# Reading a nanobody interface, one substitution at a time

The target is a GCN5-related N-acetyltransferase from Sulfolobales, and the binder is a nanobody.

Target sequence: MLIRKAEPKDIDSVADMFERMYTLNSEFDPLLQVHDEISERLKRSLVEDLKSEDSLVAVAEDGGKVIGAVRVRLERREYYIPEKMAVIEEIYVMPGYRREGVGEKLVDFVISELSKKGARSIMARFPAKNIIAESFYRKRGFREIHYEFIKRI

Starting binder sequence: QVQLQESGGGLVQPGGSLRLSCSASGSISSIREMGWYRQALGKQRELVANIYRNGRKFYIDSVKGRFTISRDNAKNMVYLQMNSLKPEDTAVYFCNAQSGFYVGSSDDDDYWGQGTQVTVSS

Co-folded model of the target and the binder:
Amino acid sequence: MLIRKAEPKDIDSVADMFERMYTLNSEFDPLLQVHDEISERLKRSLVEDLKSEDSLVAVAEDGGKVIGAVRVRLERREYYIPEKMAVIEEIYVMPGYRREGVGEKLVDFVISELSKKGARSIMARFPAKNIIAESFYRKRGFREIHYEFIKRI
Amino acid sequence: QVQLQESGGGLVQPGGSLRLSCSASGSISSIREMGWYRQALGKQRELVANIYRNGRKFYIDSVKGRFTISRDNAKNMVYLQMNSLKPEDTAVYFCNAQSGFYVGSSDDDDYWGQGTQVTVSS
């Protein structure tokens, strides 16, 4: 199994995986419903992100098949230091590979690449009610930094 | 604590059709995703199609337009309608159910049926 930066040939596989991730996220809140055009929107954003210095897309490959993917984007924080903060926006591992530490390897890879560029921290974003995501990140040394609350009006 | 039972496999000529069924029982309220995988002789198990609780469906390219996944939530059944079958579709087909998250963890439950053989041969 190989972890590497994504290439244009990976876009369809990566977009499929991220659509699956957002589909699972929709179970945690009615306001996380998946957009009808999500596939095309993911592909478009991935094309742009492969060209961008402000993003990193990586894949896990096994036997020539992409079986996992992660996307990190830099967010600007106008009033805090550091002003730019890396955020894991999407991560997904195909069923059947999830007990092989692929998710951990994807996170380790993006941390290593970001460290080479001088980053000292990384954030992850996931649905508040997703206690499995919370456990995954806490075991890897992540802690809460902000809360976002929602009220129906 | 989920039990999956497949049925509907068999021998069929190229161009034929089969309908696979999978019944789920046990602690099924925790299942977020169900699907069909296949394993041809000497190959790794591969995803064929899956369906999420909200009804969204996904297919691998080689079966798009030929296979249709569906579910009956009232009966806890998932189906795979396989049309225009080809010799390369020959494999053991496994029903799969997931109660987990999109990356692996020790708390991630992954349930499999015993498999049903599909053979496409003239």
């Amino acid at each position: 199994m190989l972890i590497r930066k994504a290439e244009p040939k990976d876009i369809d596989s990566v977009a499929d995986m991220f659509e699956r991730m957002y589909t699972l996220n929709s179970e945690f809140d009615p306001l996380l419903q998946v957009h009808d055009e999500i596939s095309e929107r993911l592909k478009r954003s991935l094309v742009e992100d492969l060209k961008s210095e402000d993003s990193l897309v990586a894949v896990a490959e096994d036997g020539g098949k992409v079986i996992g993917a992660v996307r990190v984007r830099l967010e600007r924080r106008e009033y805090y230091i550091p002003e730019k903060m890396a955020v894991i926006e999407e991560i997904y591992v195909m069923p059947g590979y999830r007990r092989e530490g692929v998710g951990e390897k994807l996170v380790d890879f993006v941390i290593s690449e970001l460290s080479k560029k001088g980053a000292r921290s990384i954030m992850a974003r996931f649905p508040a009610k997703n206690i499995i995501a919370e456990s995954f990140y806490r075991k890897r040394g992540f802690r809460e930094i902000h809360y976002e609350f929602i009220k129906r009006i | 604590q989920v039990q999956l039972q497949e049925s509907g496999g068999g021998l069929v000529q190229p161009g034929g059709s089969l309908r696979l069924s999978c019944s789920a029982s046990g602690s099924i309220s925790s299942i977020r995703e169900m699907g069909w995988y296949r394993q041809a002789l000497g190959k790794q198990r591969e995803l064929v199609a899956n369906i999420y609780r909200n009804g969204r469906k996904f297919y691998i390219d080689s079966v798009k337009g030929r296979f249709t996944i569906s579910r009956d939530n009232a009966k806890n059944m998932v189906y795979l309608q396989m049309n225009s079958l080809k010799p390369e579709d020959t494999a053991v087909y496994f029903c799969n159910a997931q109660s987990g998250f999109y990356v692996g963890s020790s708390d991630d439950d992954d349930y499999w049926g015993q498999g049903t053989q599909v053979t496409v041969s003239s």

Residues are numbered sequentially along each chain, not by an antibody scheme. The structures are computed models, and every effect on binding described here comes from a computed interface score, not from an experiment.

## CDR2, CDR1 and the ends of CDR3

The first variant is Y52F/D110E. In the starting design, binder Tyr52 in CDR2 lies against target Arg20, Thr23 and Leu24 and hydrogen-bonds to target Tyr92. Binder Asp110, late in CDR3, only grazes target Gly96. Swap in Y52F/D110E and the binder is predicted to end up a stronger binder, so both substitutions carry forward. Phe52 keeps its three neighbours but gives up the hydrogen bond, while Glu110 gains one to the backbone of Gly96. Glutamate's longer side chain probably allows that contact, though the two effects are not separated.

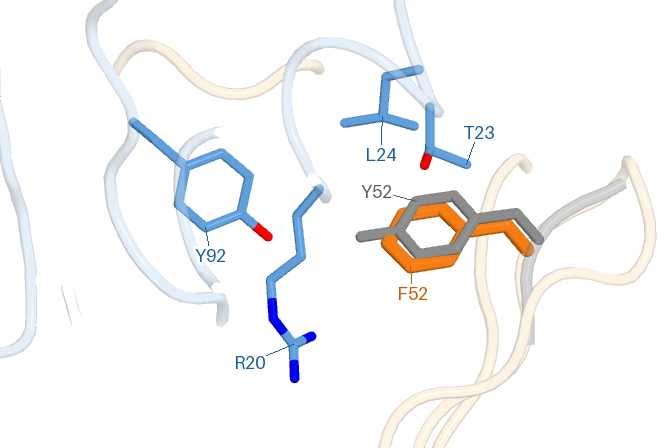
Y52F, with the old side chain in gray, the new one in orange and target residues Arg20, Thr23, Leu24 and Tyr92 in blue. The close-ups each come from a single predicted structure, whose polar contacts are dashed; some don't hold up in repeat predictions, and the text doesn't count them.

Next comes E33W/D108E. In the current lead, binder Glu33 in CDR1 forms a salt bridge with target Arg98, and Asp108 in CDR3 sits loosely near target Arg98, Arg99 and Ile132. For binding to the target, E33W/D108E is predicted to be detrimental, and the lead stays as it was. Trp33 rests on target Pro95 instead, and Glu108 has no lasting contact. A likely factor is that neutral tryptophan cannot replace the charge pairing with Arg98.

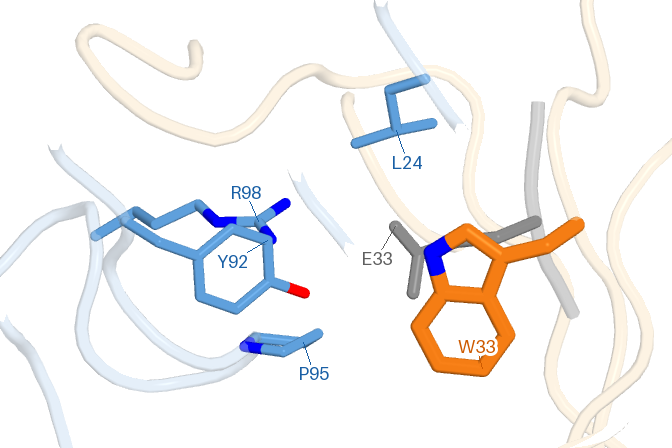
E33W beside target residues Leu24, Tyr92, Pro95 and Arg98.

The variant F58M/Q98N changes CDR2 and the start of CDR3. Binder Phe58 lies on target Glu19 and Arg20; Gln98 touches target Pro95 and hydrogen-bonds to Arg98. Computed F58M/Q98N vs. the current lead; outcome predicted positive for binding. Both substitutions are kept. Met58 holds the same two neighbours, and Asn98 keeps the hydrogen bond but leaves Pro95. Elsewhere, framework Gln44 gains a hydrogen bond to the backbone of target Asp62, while binder Arg32 loses its salt bridge with Glu27. These mixed changes do not single out a cause.

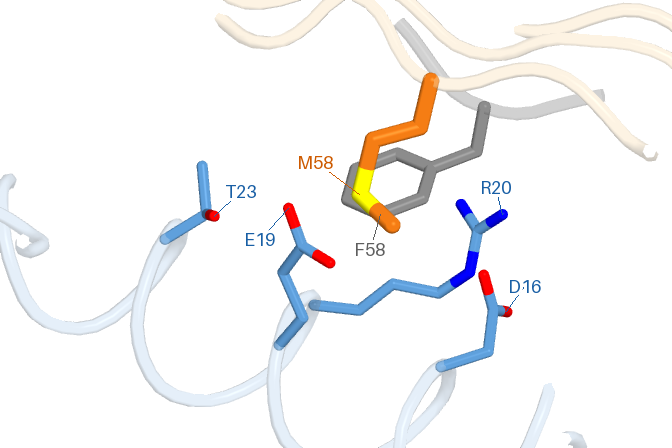
F58M beside target residues Asp16, Glu19, Arg20 and Thr23.

## The aromatic contacts of CDR2 and CDR3

F52P/F101L alters two phenylalanines. Phe52 covers target Arg20, Thr23 and Leu24; Phe101 in CDR3 lies against target Phe28, Asn130 and Ile132. When introduced into this binder, F52P/F101L is predicted to impair binding to the target severely, so the lead is unchanged. Pro52 makes only glancing contact with Thr23, Leu24 and Glu27, and Leu101 retains Ile132 alone. Both new side chains are smaller than phenylalanine, which may explain the lost coverage. Binder Arg53 also loses its salt bridge with Glu27.

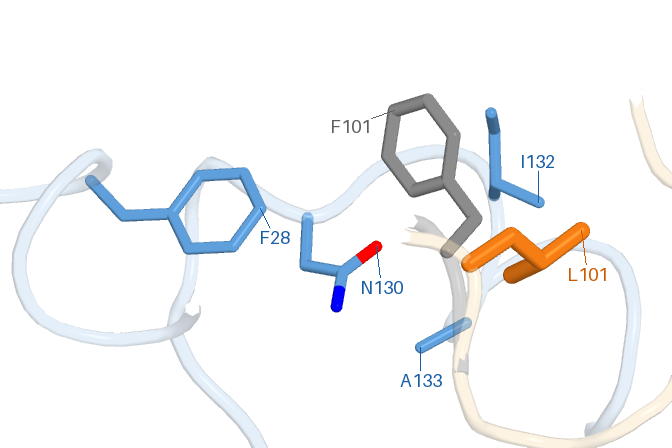
F101L beside target residues Phe28, Asn130, Ile132 and Ala133.

S106T/D108E moves further along CDR3, where the backbones of binder Ser106 and Asp108 both hydrogen-bond to target Arg99. Curator note: with S106T/D108E in place, the binder is predicted to bind the target about the same, and the lead is retained. Thr106 rests on Arg99 without the hydrogen bond. Glu108 keeps its own and adds a salt bridge with target Arg98. The gained charge pair may offset the lost hydrogen bond.

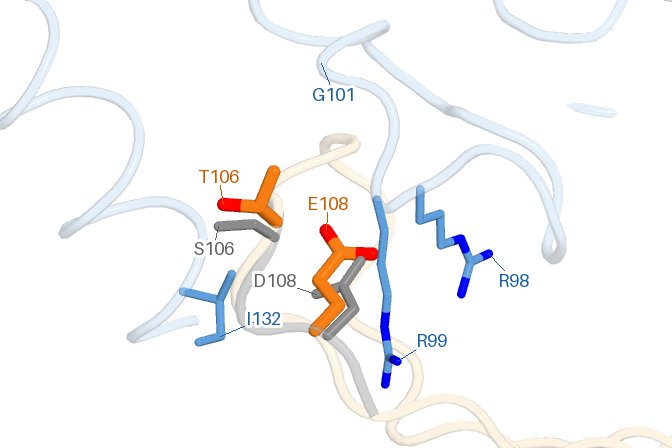
D108E and S106T beside target residues Arg98, Arg99, Gly101 and Ile132.

M58V/Y102L reaches the middle of CDR3. Met58 lies on target Glu19 and Arg20. Tyr102 touches target Met21, Leu24, Asn25 and Tyr92, hydrogen-bonds to Asn25, and pairs backbone to backbone with Val93. If the binder is given M58V/Y102L, it is predicted to bind the target far worse; neither substitution is kept. The model no longer places the binder reliably, so its new contacts cannot be interpreted. Leucine does lack tyrosine's ring and hydroxyl, a plausible contributor.

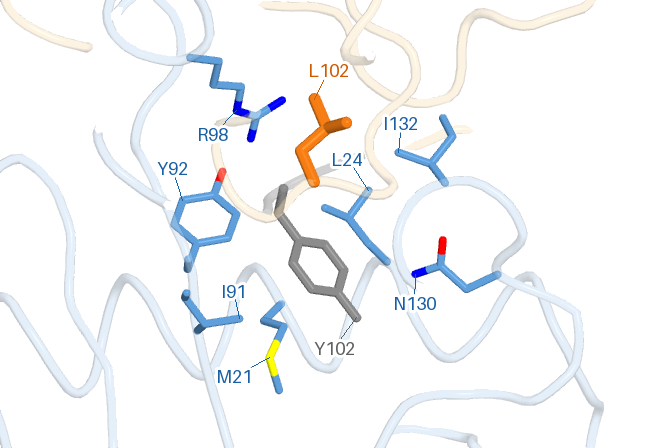
Y102L beside target residues Met21, Leu24, Ile91, Tyr92, Arg98, Asn130 and Ile132.

## Charged and polar positions around the loops

In R53Y/S106T, the CDR2 residue Arg53 starts in contact with target Glu27 through a salt bridge, and the backbone of Ser106 hydrogen-bonds to target Arg99. Swap in R53Y/S106T and the binder is predicted to end up a weaker binder, leaving the lead in place. Tyr53 still touches Glu27 and forms a backbone hydrogen bond to it, but the salt bridge is gone, as expected for an uncharged side chain. Thr106 makes only light contact with Arg98 and Arg99.

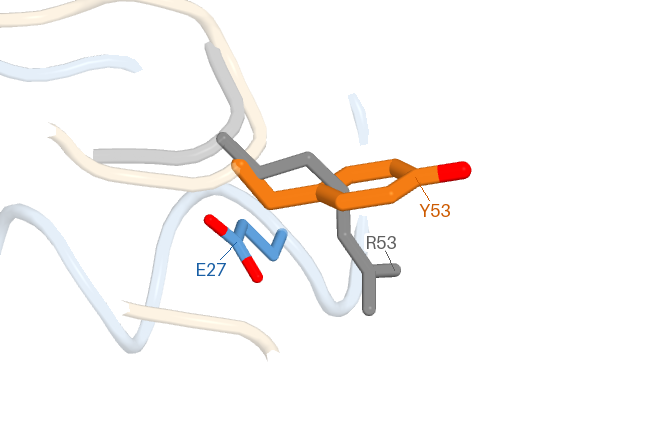
R53Y beside target residue Glu27.

N98S/D107E stays in CDR3. Asn98 hydrogen-bonds to target Arg98, and Asp107 only skims target Arg99 and Ile132. For binding to the target, N98S/D107E is predicted to be detrimental, so it is set aside. Ser98 preserves the hydrogen bond, and Glu107 even forms a salt bridge with target Lys139. Phe101 loses target Phe28, but the contacts as a whole do not clearly explain the decline.

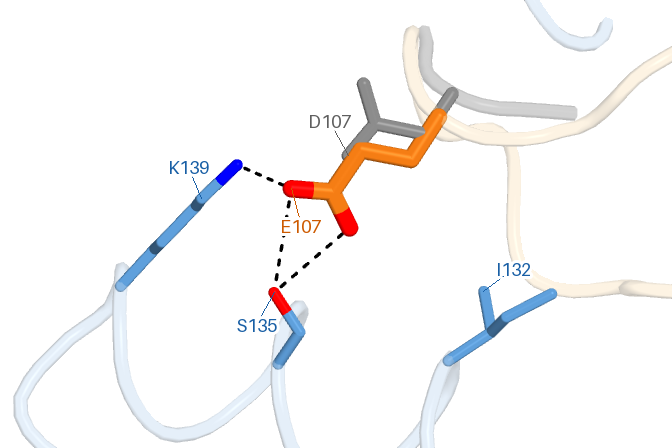
D107E beside target residues Ile132, Ser135 and Lys139.

N98R/Y102W begins from the same Asn98 hydrogen bond to target Arg98 and the same Tyr102 contacts with target Met21, Leu24, Asn25, Tyr92 and Val93. Computed N98R/Y102W vs. the current lead; outcome predicted strongly negative for binding. The lead stands. Arg98 now hydrogen-bonds to the backbone of Val93 and rests on Pro95. Trp102 covers Leu24, Ile91, Tyr92 and Ala133 and keeps the backbone pairing, but loses Met21 and Asn25. Lacking a hydroxyl, tryptophan may be a poor substitute beside Asn25.

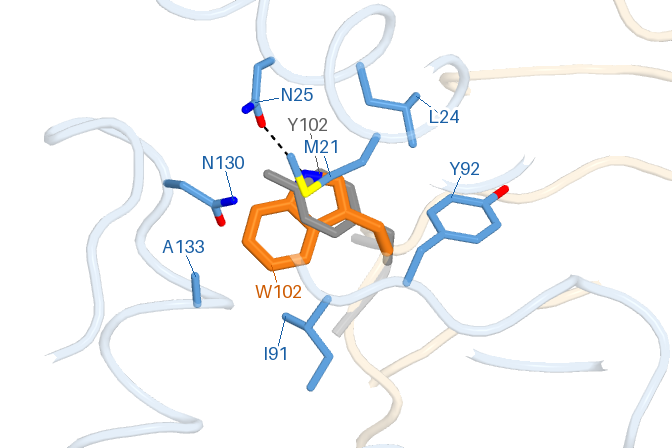
Y102W beside target residues Met21, Leu24, Asn25, Ile91, Tyr92, Asn130 and Ala133.

N50Q/E110L pairs a CDR2 change with one late in CDR3. Asn50 hydrogen-bonds to target Arg20; Glu110 lies on target Pro95 and hydrogen-bonds to the backbone of Gly96. When introduced into this binder, N50Q/E110L is predicted to impair binding to the target severely, and it is dropped. Gln50 keeps its hydrogen bond. Leu110 stays on Pro95 but loses Gly96, probably because its side chain is nonpolar.

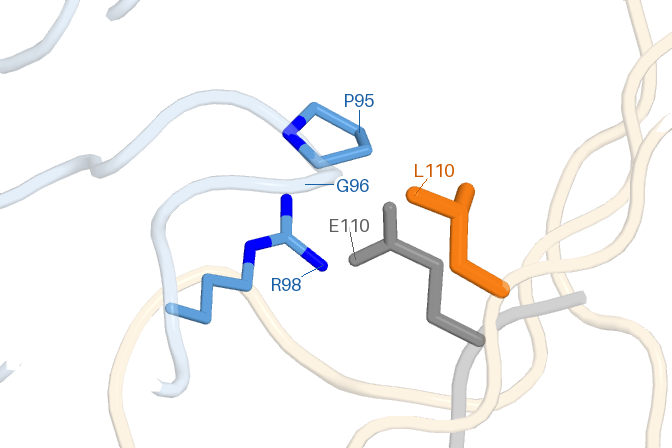
E110L beside target residues Pro95, Gly96 and Arg98.

## Size and charge across CDR2 and CDR3

F52W/D108P returns to Phe52, on target Arg20, Thr23 and Leu24, and to Asp108, whose backbone hydrogen-bonds to target Arg99. Curator note: with F52W/D108P in place, the binder is predicted to bind the target far worse, so the lead is unchanged. Trp52 touches the same three residues, while Pro108 rests on Arg99 without the hydrogen bond. Asn98 also loses its hydrogen bond to target Arg98. Tryptophan's extra bulk may disturb the fit, but the contacts do not prove it.

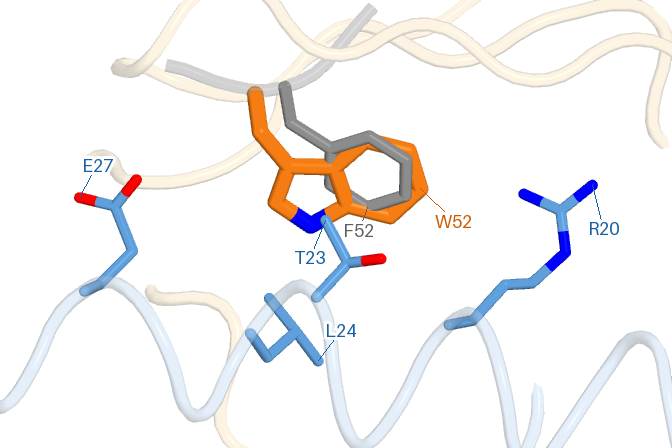
F52W beside target residues Arg20, Thr23, Leu24 and Glu27.

G100K/G104E puts side chains on two CDR3 glycines. Gly100 lightly meets target Leu24 and Arg98; Gly104 does the same with Val93 and Arg98. If the binder is given G100K/G104E, it is predicted to bind the target worse, and the glycines remain. Lys100 lies on Ile132, and Glu104 touches Phe136 and forms a salt bridge with Arg140. Yet Phe101 loses Phe28 and Asn130, and Val103 loses Ala133, perhaps because the added bulk shifts the loop.

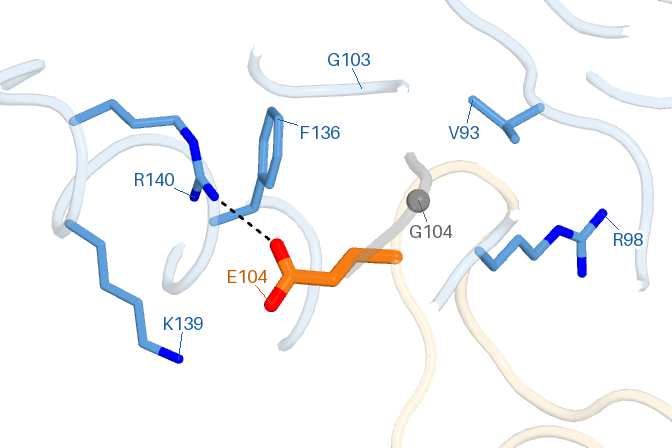
G104E beside target residues Val93, Arg98, Gly103, Phe136, Lys139 and Arg140.

F52Y/Y102R revisits Phe52, on target Arg20, Thr23 and Leu24, and Tyr102, with its contacts to Met21, Leu24, Asn25, Tyr92 and Val93. Swap in F52Y/Y102R and the binder is predicted to end up a much weaker binder; the lead is kept. Tyr52 loses Arg20. Arg102 touches Tyr92 and Pro95 and keeps the backbone pairing with Val93, but leaves Met21, Leu24 and Asn25. A charged side chain is probably ill suited to the nonpolar part of that patch.

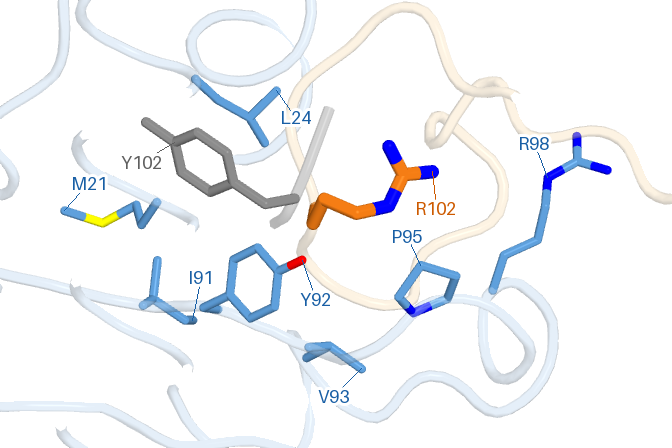
Y102R beside target residues Met21, Leu24, Ile91, Tyr92, Val93, Pro95 and Arg98.

S99R/V103I changes two more CDR3 residues. Ser99 has no lasting target contact, whereas Val103 lies against target Ile91, Ala133 and Phe136. For binding to the target, S99R/V103I is predicted to be beneficial, and both substitutions join the lead. Arg99 still has no lasting contact. Ile103 keeps all three neighbours and adds target Gly103, consistent with a slightly larger nonpolar side chain filling more space. The share due to each substitution remains unknown.

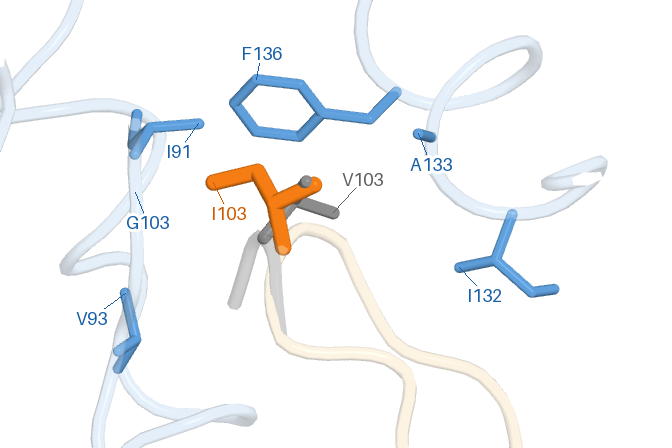
V103I beside target residues Ile91, Val93, Gly103, Ile132, Ala133 and Phe136.

## CDR1 and the acidic stretch of CDR3

I31A/S106T starts from Ile31 in CDR1, which has no lasting target contact, and Ser106, which lightly meets target Arg99 and Ile132. Computed I31A/S106T vs. the current lead; outcome predicted strongly negative for binding. Neither substitution is adopted. Ala31 remains out of contact, and Thr106 only brushes Arg99. Binder Arg32 and Glu33 actually gain salt bridges, with target Glu27 and Arg98 respectively, so the contacts do not explain the loss.

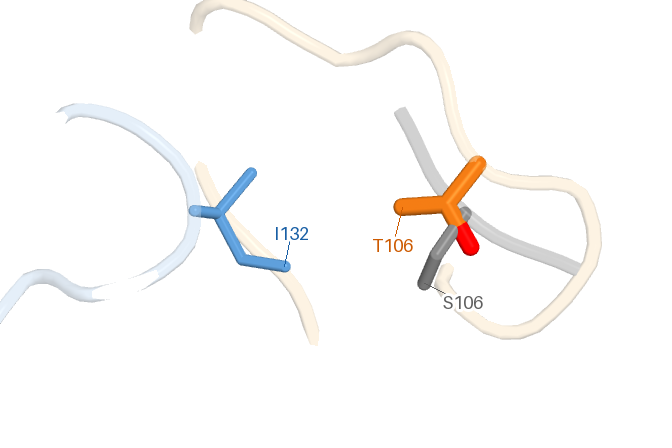
S106T beside target residue Ile132.

R32G/D107E removes the CDR1 side chain that lies on target Glu27 and lengthens Asp107, which forms a salt bridge with target Arg99. When introduced into this binder, R32G/D107E is predicted to impair binding to the target, and the lead holds. Gly32 has only faint contact with Leu24 and Glu27, as expected without a side chain. Glu107 exchanges Arg99 for a salt bridge with Lys139.

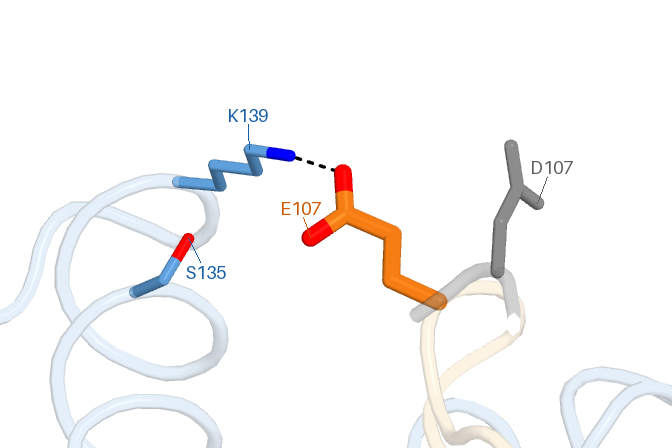
D107E beside target residues Ser135 and Lys139, with the old binder laid onto the new pose.

R32G/S106T combines the same loss of Arg32, which rests on target Glu27, with a change at Ser106, near target Arg99 and Ile132. Curator note: with R32G/S106T in place, the binder is predicted to bind the target worse, so it is not carried forward. Gly32 again barely meets Leu24 and Glu27, while Thr106 keeps the same light contacts as serine. The missing arginine side chain is the clearer change, though not an isolated one.

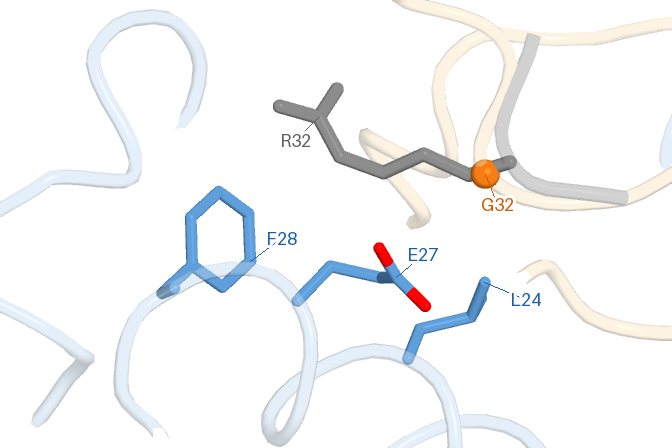
R32G beside target residues Leu24, Glu27 and Phe28.

## The overall best design

The best design is the lead established by S99R/V103I. It carries Y52F, F58M, Q98N, S99R, V103I and D110E, and is predicted to bind far better than the starting design.

Final binder sequence: QVQLQESGGGLVQPGGSLRLSCSASGSISSIREMGWYRQALGKQRELVANIFRNGRKMYIDSVKGRFTISRDNAKNMVYLQMNSLKPEDTAVYFCNANRGFYIGSSDDDEYWGQGTQVTVSS

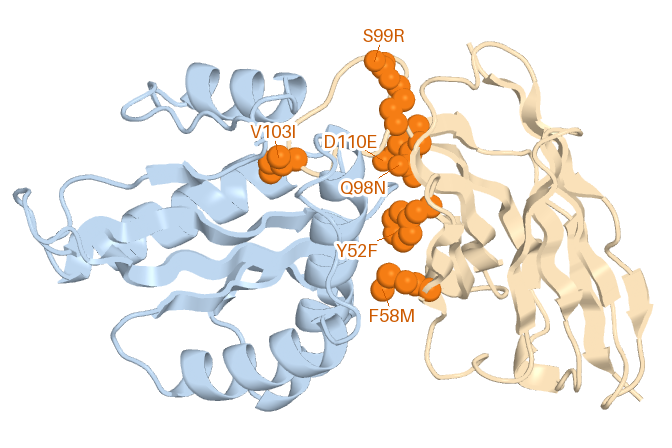
The whole final complex, with the target in pale blue, the binder in pale orange and the side chains that differ from the start as orange spheres.

## What this target wants from a binder

The predictions favor an aromatic anchor at the centre of CDR3. Tyr102 meets target Met21, Leu24, Asn25 and Tyr92; leucine, tryptophan and arginine all accompany large predicted losses, though always with a second substitution. Beside it, position 103 favors a branched nonpolar side chain against Ile91, Ala133 and Phe136.

In CDR2, phenylalanine is the favored choice at position 52. Proline, tryptophan and a return to tyrosine all appear in much weaker variants, again in combinations. Met58 suits the neighbouring surface in the best design, and Arg53 offers a positive charge to target Glu27. In CDR1, keeping Arg32 near that same glutamate is favored.

Target Arg98 and Arg99 call for acidic or polar partners. Glu110 can also reach the backbone of Gly96, so a nonpolar replacement there is best avoided. Asn98 is the favored choice at its position, but Ser98 keeps the same hydrogen bond in a weaker variant, so that contact alone is no guarantee.

Finally, the predictions advise caution with added bulk at Gly100 and Gly104, and with S106T, which never accompanies a gain. New salt bridges to target Lys139 or Arg140 do not rescue the variants that form them: an extra contact helps only if the rest of the interface survives it.